The target was the UPF0102 protein NVI5450_2525 from Moritella.

Target sequence: MRTRTLKLKQPRKRGEYFEGIAADFLQRQGLIILARNFACRQGEIDLICQHGASSDVKSTTALPTLVFVEVKYRQYTHYGGAISAIPVTKQRKLRYTAQYYMVRNGINENYTPCRFDVIAIEGSSDNIQWITNAF

Starting minibinder sequence: QPNFGGFFKGFAQYSPREAAEKLIGFYELNKDSPEEQKKLKQDIEFFREEMKKNGEELDFKFD

Co-folded model of the target and the binder:
Amino acid sequence: MRTRTLKLKQPRKRGEYFEGIAADFLQRQGLIILARNFACRQGEIDLICQHGASSDVKSTTALPTLVFVEVKYRQYTHYGGAISAIPVTKQRKLRYTAQYYMVRNGINENYTPCRFDVIAIEGSSDNIQWITNAF
Amino acid sequence: QPNFGGFFKGFAQYSPREAAEKLIGFYELNKDSPEEQKKLKQDIEFFREEMKKNGEELDFKFD
Repeated sequence: MRTRTLKLKQPRKRGEYFEGIAADFLQRQGLIILARNFACRQGEIDLICQHGASSDVKSTTALPTLVFVEVKYRQYTHYGGAISAIPVTKQRKLRYTAQYYMVRNGINENYTPCRFDVIAIEGSSDNIQWITNAF
Repeated sequence: QPNFGGFFKGFAQYSPREAAEKLIGFYELNKDSPEEQKKLKQDIEFFREEMKKNGEELDFKFD
């Protein structure tokens, strides 16, 4: 979380504002932000995070998990309908982009736990829903 | 630029040859995007140079 003067009077991109809120939330949950807005021609991933070992897993045997995060904003009138509904075409693009990220960083996908999560922000920034393994 | 070898030591790693071969796959899938191919070429060349440090050659020729 950035605790010093940030002038966000008019965010040029609404997604940038909500991605910041999601990043702060995930960091408070103990995840490490590895990248933001990682893109190739086929797609873009809003946040890429490392989830280390939980409190019930010892560091000597646990591999960190790569978490690819889609951030969604919606107004209160949309709750319950489309939270986990990432279109199949977008899922394919996100998986392609994730593979590219891993290869470019030398990460072997065949041995790396990974998952795709959604952060849904409804109405105000204090209504955050974290959907793990969303697809 | 690729972040091979150092930044993600907690994750299982590709060898330079494996990374280059995977990137060649991406290069071939992006024939309709000269801009993406330029980036991929730079990444492939990085791993080709890493391979050379171990006496290996990448037998791949750009179009």

Every structure and outcome here was computed, and nothing was measured.

The first trial changed the binder's phenylalanine 8 to aspartate, in a loop where the ring lay against the target's Leu34, Asn105 and Ile107. The mutation was predicted to be neutral, and the starting design was kept. Aspartate found no lasting partner, which suggested that the ring's contacts were dispensable.

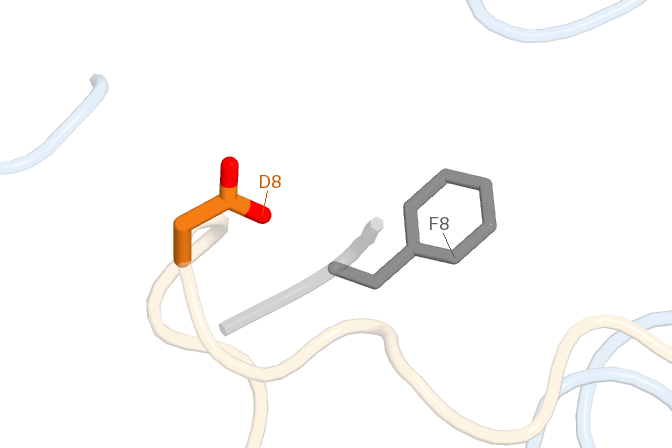
Phenylalanine 8 to aspartate, with the old binder overlaid on the new pose: old side chains are gray, new ones orange and target residues blue, though none is near enough to appear here. In every panel, a dashed line is a polar contact in that particular model; some don't hold up in repeat predictions, and the text doesn't count them.

Trial 2 changed glutamate 36 to phenylalanine in the binder's second helix, where the glutamate touched the target's Arg41. The calculation strongly favored it, and this became the best design so far. The ring kept that contact and added the target's Cys40 and Tyr100. A broad nonpolar face probably covered this patch better than a carboxylate, even beside an arginine.

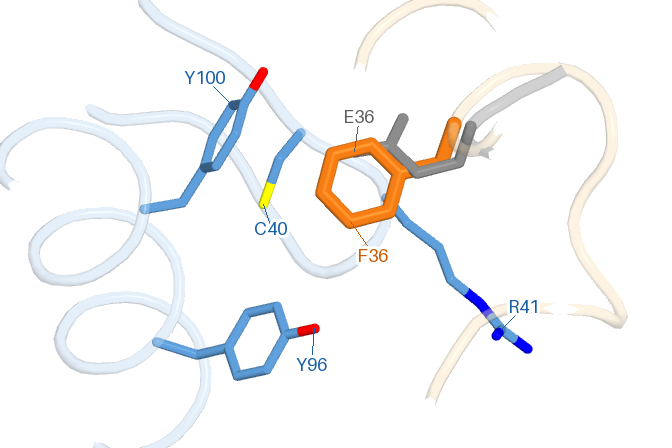
Glutamate 36 to phenylalanine, with target Cys40, Arg41, Tyr96 and Tyr100.

One helical turn along, trial 3 changed leucine 40 to glutamate. The leucine had rested on the target's Tyr100. Predicted to weaken binding, the mutation was dropped. Glutamate formed a salt bridge with the target's Arg41, but the binder's Asp32 lost its own, and binder Phe36 and Lys39 came away from Tyr100. The new charge may simply have competed for an arginine that was already engaged.

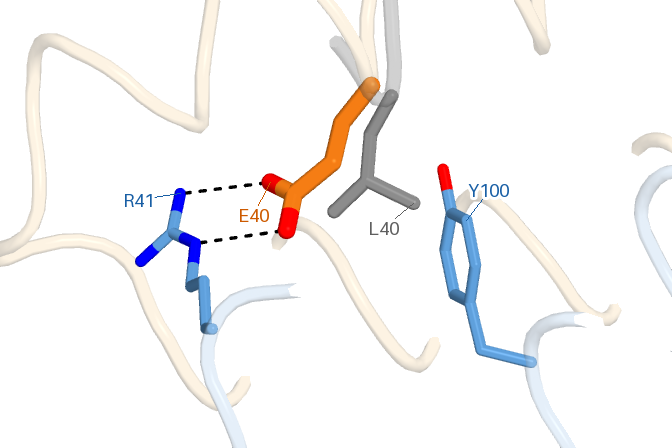
Leucine 40 to glutamate, beside target Arg41 and Tyr100.

Trial 4 changed lysine 22 to alanine in the first helix, where the lysine leaned on the target's Val103. This was predicted to be very harmful. The binder could no longer be placed reliably. Lysine has a long hydrocarbon stem, which perhaps covered the valine in a way that a methyl group could not.

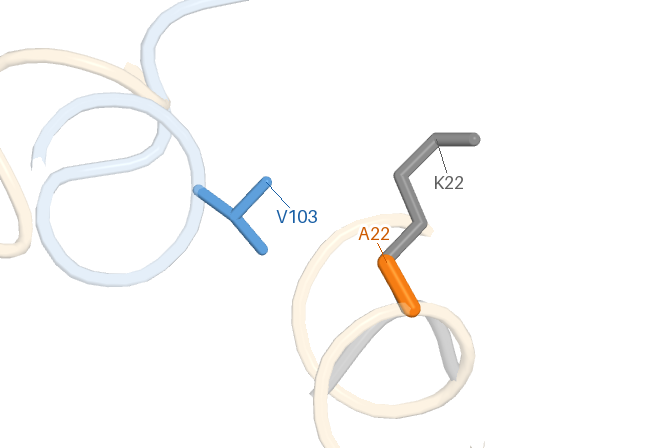
Lysine 22 to alanine, overlaid on the earlier pose near target Val103.

Trial 5 combined alanine 12 to proline, alanine 19 to isoleucine and lysine 39 to methionine. The binder's Ala12 shared a backbone hydrogen bond with target Asn108 and touched Tyr111, Ala19 grazed target Val103, and Lys39 bonded to the backbone of target Ala39 and touched Tyr100. The set was strongly disfavored by the calculation. Proline preserved its position's contacts, isoleucine reached target Gly106, and methionine kept only Tyr100. Since binder Phe4 and Tyr14 stopped packing against Gly106, crowding by isoleucine was one possible cause.

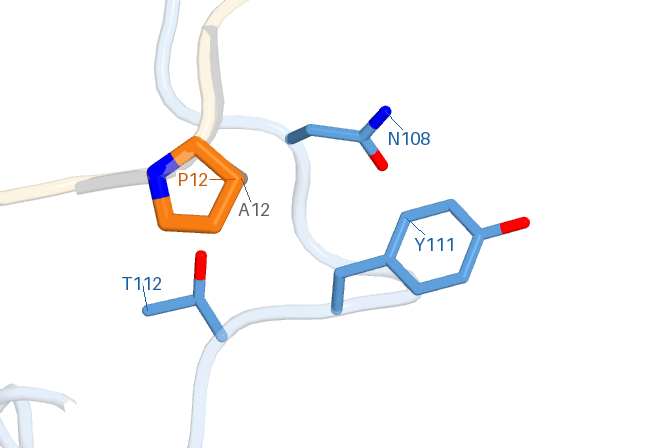
Alanine 12 to proline, with target Asn108, Tyr111 and Thr112.

Trial 6 changed aspartate 32 to leucine, serine 33 to alanine and phenylalanine 36 to leucine. All three had contacted the target's Arg41, the aspartate through a salt bridge, and the ring also met Cys40 and Tyr100. Binding was predicted to weaken greatly, and no dependable arrangement emerged. Removing a charge, a hydroxyl and a ring together probably left too little to hold this patch.

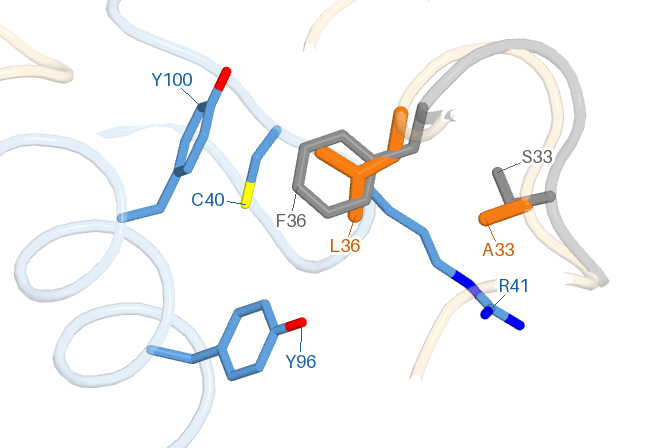
Phenylalanine 36 to leucine and serine 33 to alanine, overlaid on the earlier pose with target Cys40, Arg41, Tyr96 and Tyr100.

In trial 7, asparagine 30 to methionine replaced a loop residue that hydrogen-bonded to the target's Arg41 and Tyr96. It was predicted to be highly deleterious, leaving the binder's position uncertain. Methionine is longer and lacks the amide, so it presumably could not supply those bonds.

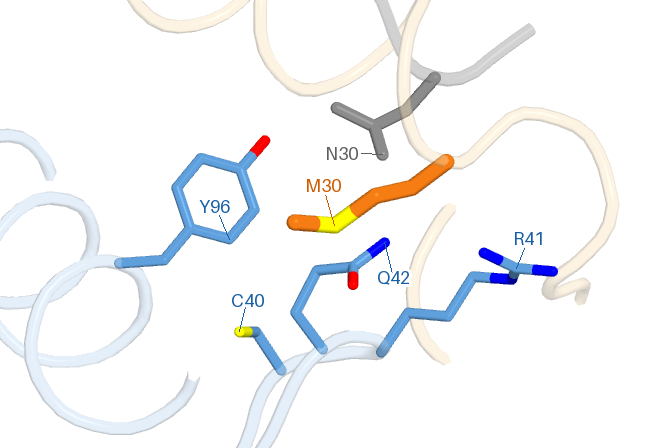
Asparagine 30 to methionine, with target Cys40, Arg41, Gln42 and Tyr96.

Trial 8 joined phenylalanine 4 to tryptophan, phenylalanine 8 to valine and lysine 39 to histidine. On the target, the first had touched Gly106, the second Leu34, Asn105 and Ile107, and the third Ala39 and Tyr100. The calculation disfavored the combination. Tryptophan added a contact with target Asn105, while valine and histidine hardly reached the surface. Position 8 had already tolerated losing its ring, so the cost may have arisen at the other positions or from the combination.

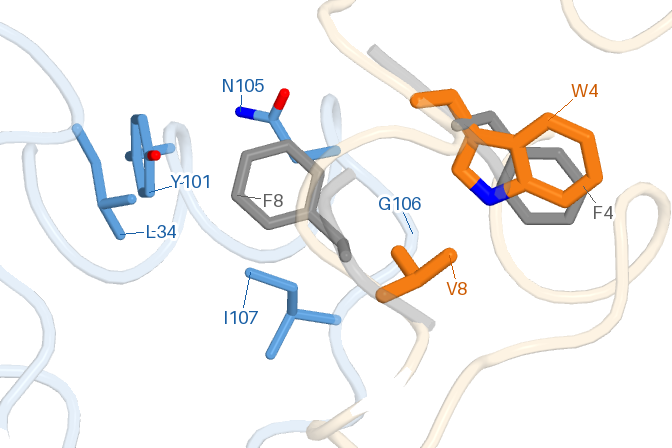
Phenylalanine 8 to valine and phenylalanine 4 to tryptophan, with target Leu34, Tyr101, Asn105, Gly106 and Ile107.

Trial 9 changed glycine 6 to serine, arginine 17 to lysine and phenylalanine 36 to glutamate. Only the phenylalanine had steady partners, the target's Cys40, Arg41 and Tyr100. Together the mutations were predicted to be very harmful. Glutamate retained just Cys40, and the other two stayed clear of the target. Given trial 2, losing the ring was the likeliest explanation.

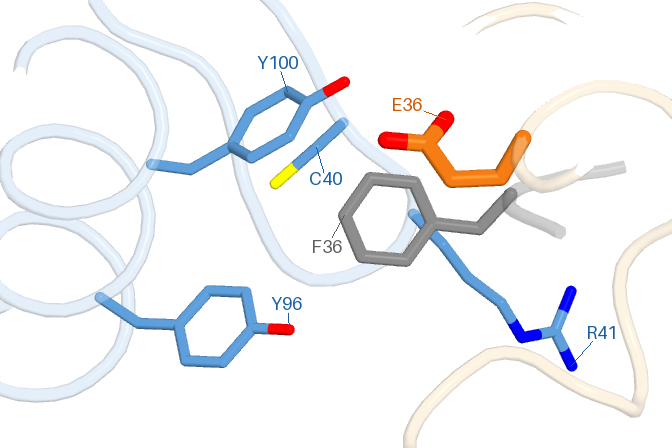
Phenylalanine 36 to glutamate, with target Cys40, Arg41, Tyr96 and Tyr100.

Trial 10 changed alanine 12 to isoleucine, at the loop position that met the target's Asn108 and Tyr111. It was predicted to be harmless but was not retained. Both contacts survived, plausibly because the bond to Asn108 ran between backbones and asked little of the side chain.

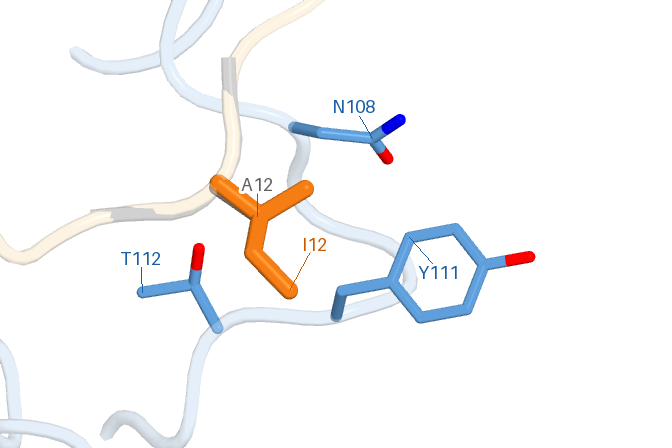
Alanine 12 to isoleucine, near target Asn108, Tyr111 and Thr112.

In the same loop, trial 11 changed glycine 10 to threonine. The glycine had only brushed the target's Pro64. The calculation showed no real preference, so glycine stayed. Threonine skimmed target Gln50 and Pro64, apparently too lightly to matter.

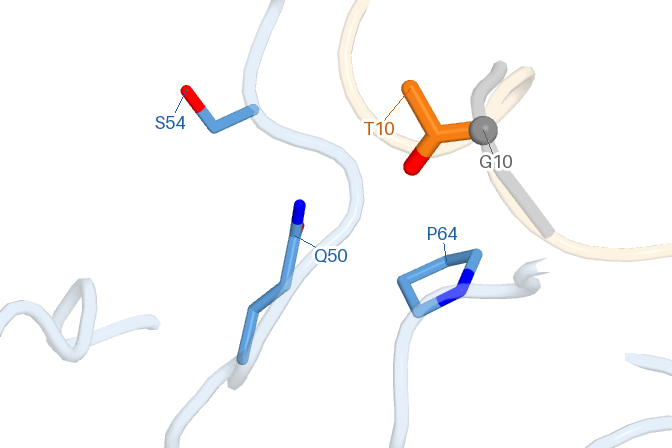
Glycine 10 to threonine, with target Gln50, Ser54 and Pro64.

Trial 12 changed glutamine 1 to phenylalanine at the binder's tip, which made a backbone hydrogen bond to the target's Arg104. The predicted effect was neutral, and the mutation was set aside. The ring found no stable partner, and binder Pro2, Asn3 and Phe4 each lost a contact, suggesting that this end of the chain contributed little.

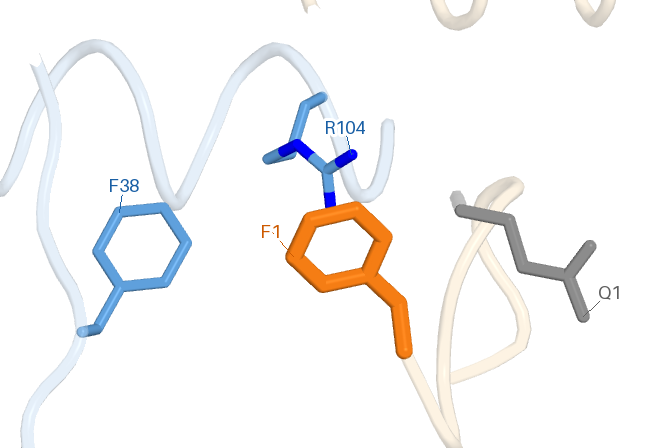
Glutamine 1 to phenylalanine, with the old binder overlaid on the new pose near target Phe38 and Arg104.

Trial 13 changed glutamine 13 to histidine, at a loop position just within reach of the target's Asn105, Gly106 and Asn108. Predicted binding was essentially unchanged, and glutamine remained. Histidine lay against Gly106 and bonded to its backbone, but the binder's Tyr14 lost its packing there, so gain and loss may have cancelled.

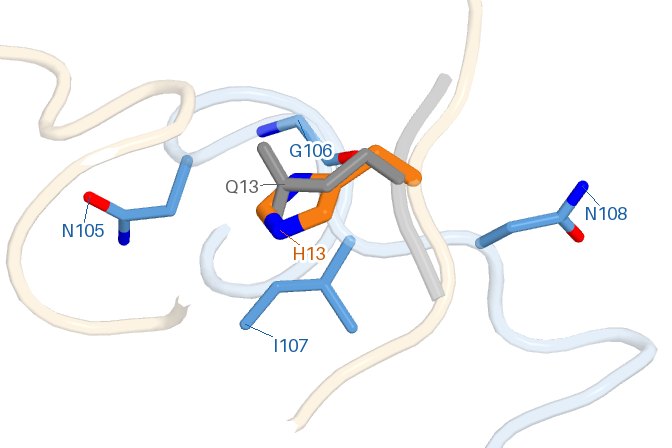
Glutamine 13 to histidine, with target Asn105, Gly106, Ile107 and Asn108.

Trial 14 changed leucine 29 to glutamate at the end of the first helix, where the leucine had no consistent target contact. This was predicted to be beneficial and gave a new best design so far. Glutamate hydrogen-bonded to the target's Tyr96, whose hydroxyl suits a carboxylate. That bond seemingly outweighed the contacts lost between binder Asn30 and target Arg41, and between binder Lys39 and target Tyr100.

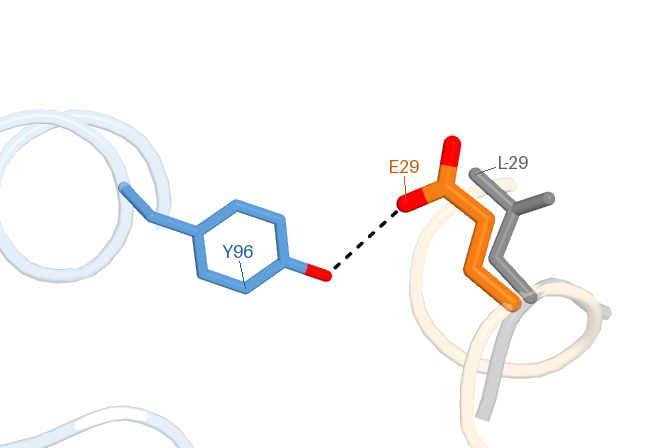
Leucine 29 to glutamate, beside target Tyr96.

Trial 15 combined alanine 12 to serine, phenylalanine 26 to leucine and phenylalanine 47 to tyrosine. On the target, the first had met Asn108 and Tyr111, the second spanned Tyr96, Gln99, Tyr100 and Val103, and the third touched Arg104. The calculation strongly disfavored them. Serine lost the backbone bond, leucine only grazed the target's two tyrosines, and the new tyrosine bonded to the backbone of target Arg104. Losing the broad ring at 26 was a plausible cause, though it was never tested alone.

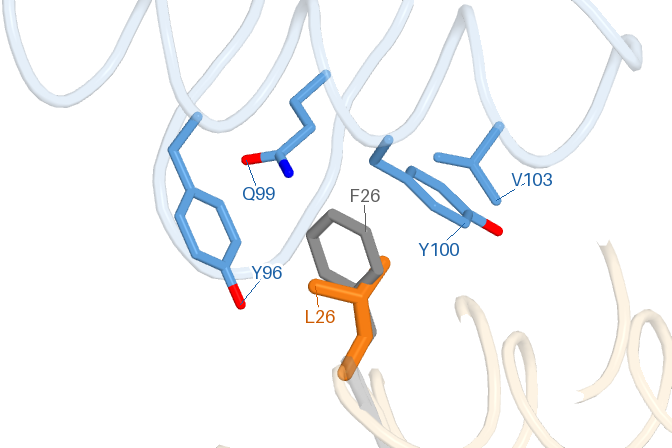
Phenylalanine 26 to leucine, with target Tyr96, Gln99, Tyr100 and Val103.

Trial 16 combined glycine 5 to alanine, phenylalanine 7 to tyrosine and alanine 12 to proline, all in the opening loop. The glycine had no steady partner, the phenylalanine touched target Leu34, and the alanine met target Asn108 and Tyr111. The set was predicted to be helpful, and all three entered the best design so far. The contacts did not explain why: alanine touched nothing steadily, tyrosine skimmed target Leu34 and Asn105, and proline kept the existing partners. The loop may have stiffened, but no mutation could be credited alone, and the same proline had appeared in the disfavored trial 5.

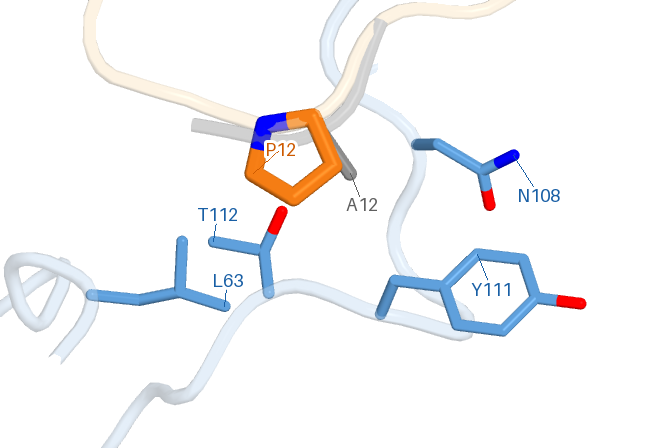
Alanine 12 to proline, with target Leu63, Asn108, Tyr111 and Thr112.

Trial 17 changed tyrosine 14 to glutamine. This loop residue had lain along the target's Gly106, Ile107 and Asn108, sharing a backbone hydrogen bond with Gly106. The mutation was predicted to weaken binding sharply. Glutamine still touched Gly106 but bonded to the backbone of target Val103 instead, and the binder shifted. The ring had probably helped keep the two loops aligned.

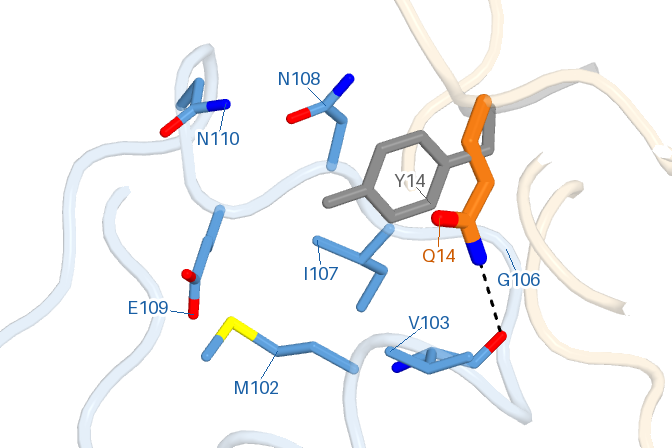
Tyrosine 14 to glutamine, with target residues including Val103, Gly106, Ile107 and Asn108.

Trial 18 changed glycine 10 to phenylalanine, where the glycine had sat at the edge of target Pro64. It was predicted to be highly deleterious, with no trustworthy placement of the binder. Because threonine had been tolerated in an earlier design, the ring's bulk seemed a likelier problem than the loss of glycine itself.

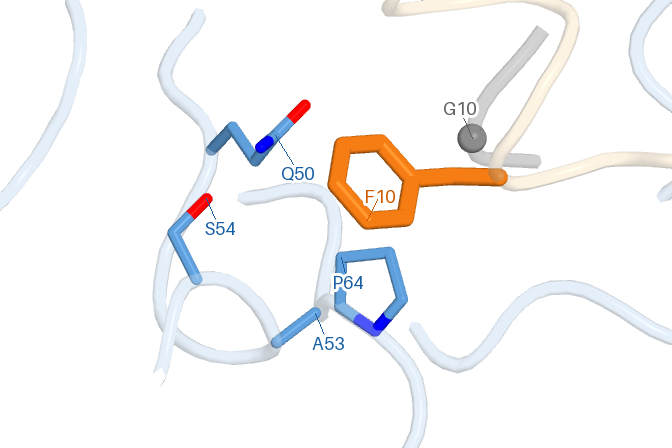
Glycine 10 to phenylalanine, with target Gln50, Ala53, Ser54 and Pro64.

Trial 19 changed leucine 23 to aspartate, glutamate 29 to leucine and asparagine 30 to glutamate. The leucine had nestled against the target's Tyr100, Val103 and Arg104, while the other two bonded to its Tyr96. The calculation heavily disfavored this set. Aspartate made only glancing contact, both bonds disappeared, and the binder moved, taking its Ser33 and Phe36 off target Arg41. A charge on a largely nonpolar patch and the lost bonds could each have contributed.

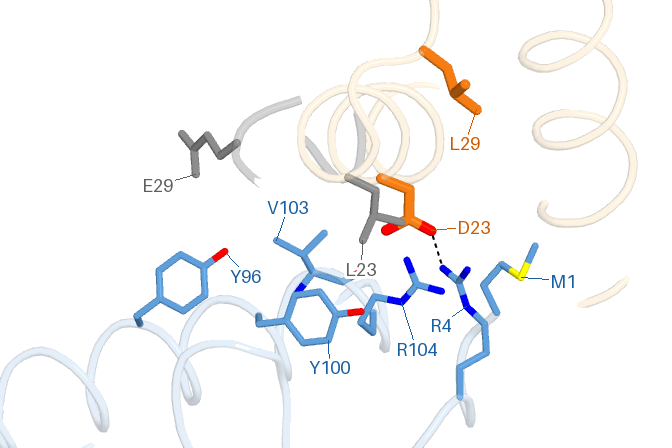
Leucine 23 to aspartate and glutamate 29 to leucine, with target residues including Tyr96, Tyr100, Val103 and Arg104.

The best design overall came from trial 16 and was strongly favored over the start by the calculation. It carried glycine 5 to alanine, phenylalanine 7 to tyrosine, alanine 12 to proline, leucine 29 to glutamate and glutamate 36 to phenylalanine, and its interface was predicted with confidence.

Final sequence: QPNFAGYFKGFPQYSPREAAEKLIGFYEENKDSPEFQKKLKQDIEFFREEMKKNGEELDFKFD

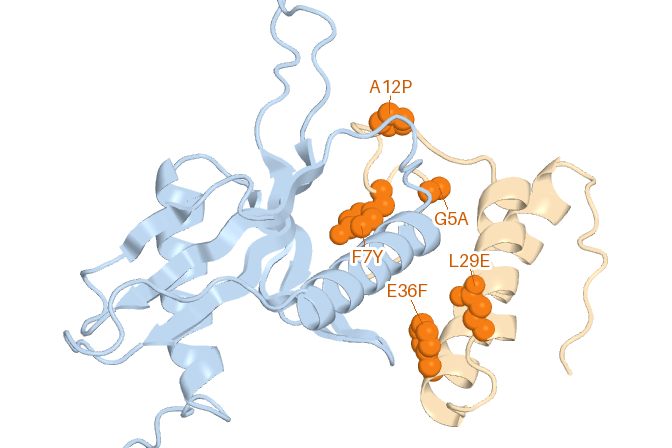
The final complex, with the target pale blue, the binder pale orange and side chains that differ from the start as orange spheres.

The predictions favored a binder that covered the target's helix around Tyr100 and Val103 with nonpolar surface. The clearest evidence was for an aromatic ring at binder position 36, reaching from target Tyr100 to Cys40 and Arg41, along with a long side chain at 22 and leucine over glutamate at 40. Binder Leu23 and Phe26 appeared to belong to this core, although they were only changed in combinations. At its rim, the predictions favored polar partners: binder Glu29 and Asn30 for target Tyr96, and probably Asp32 for target Arg41.

In the binder's loop, they favored tyrosine at 14 and backbone bonds from positions 12 and 14 to target Asn108 and Gly106. Binder Phe11 and Asp43 also made extensive contacts but were never varied, while positions 1, 8, 12 and 13 each tolerated a substitution. The changes to avoid, by these predictions, were a bulky ring at 10, loss of the rings at 14 and 36 and probably 26, trimming 22 to alanine, a nonpolar replacement at 30, and an acidic residue at 40 or, less certainly, 23.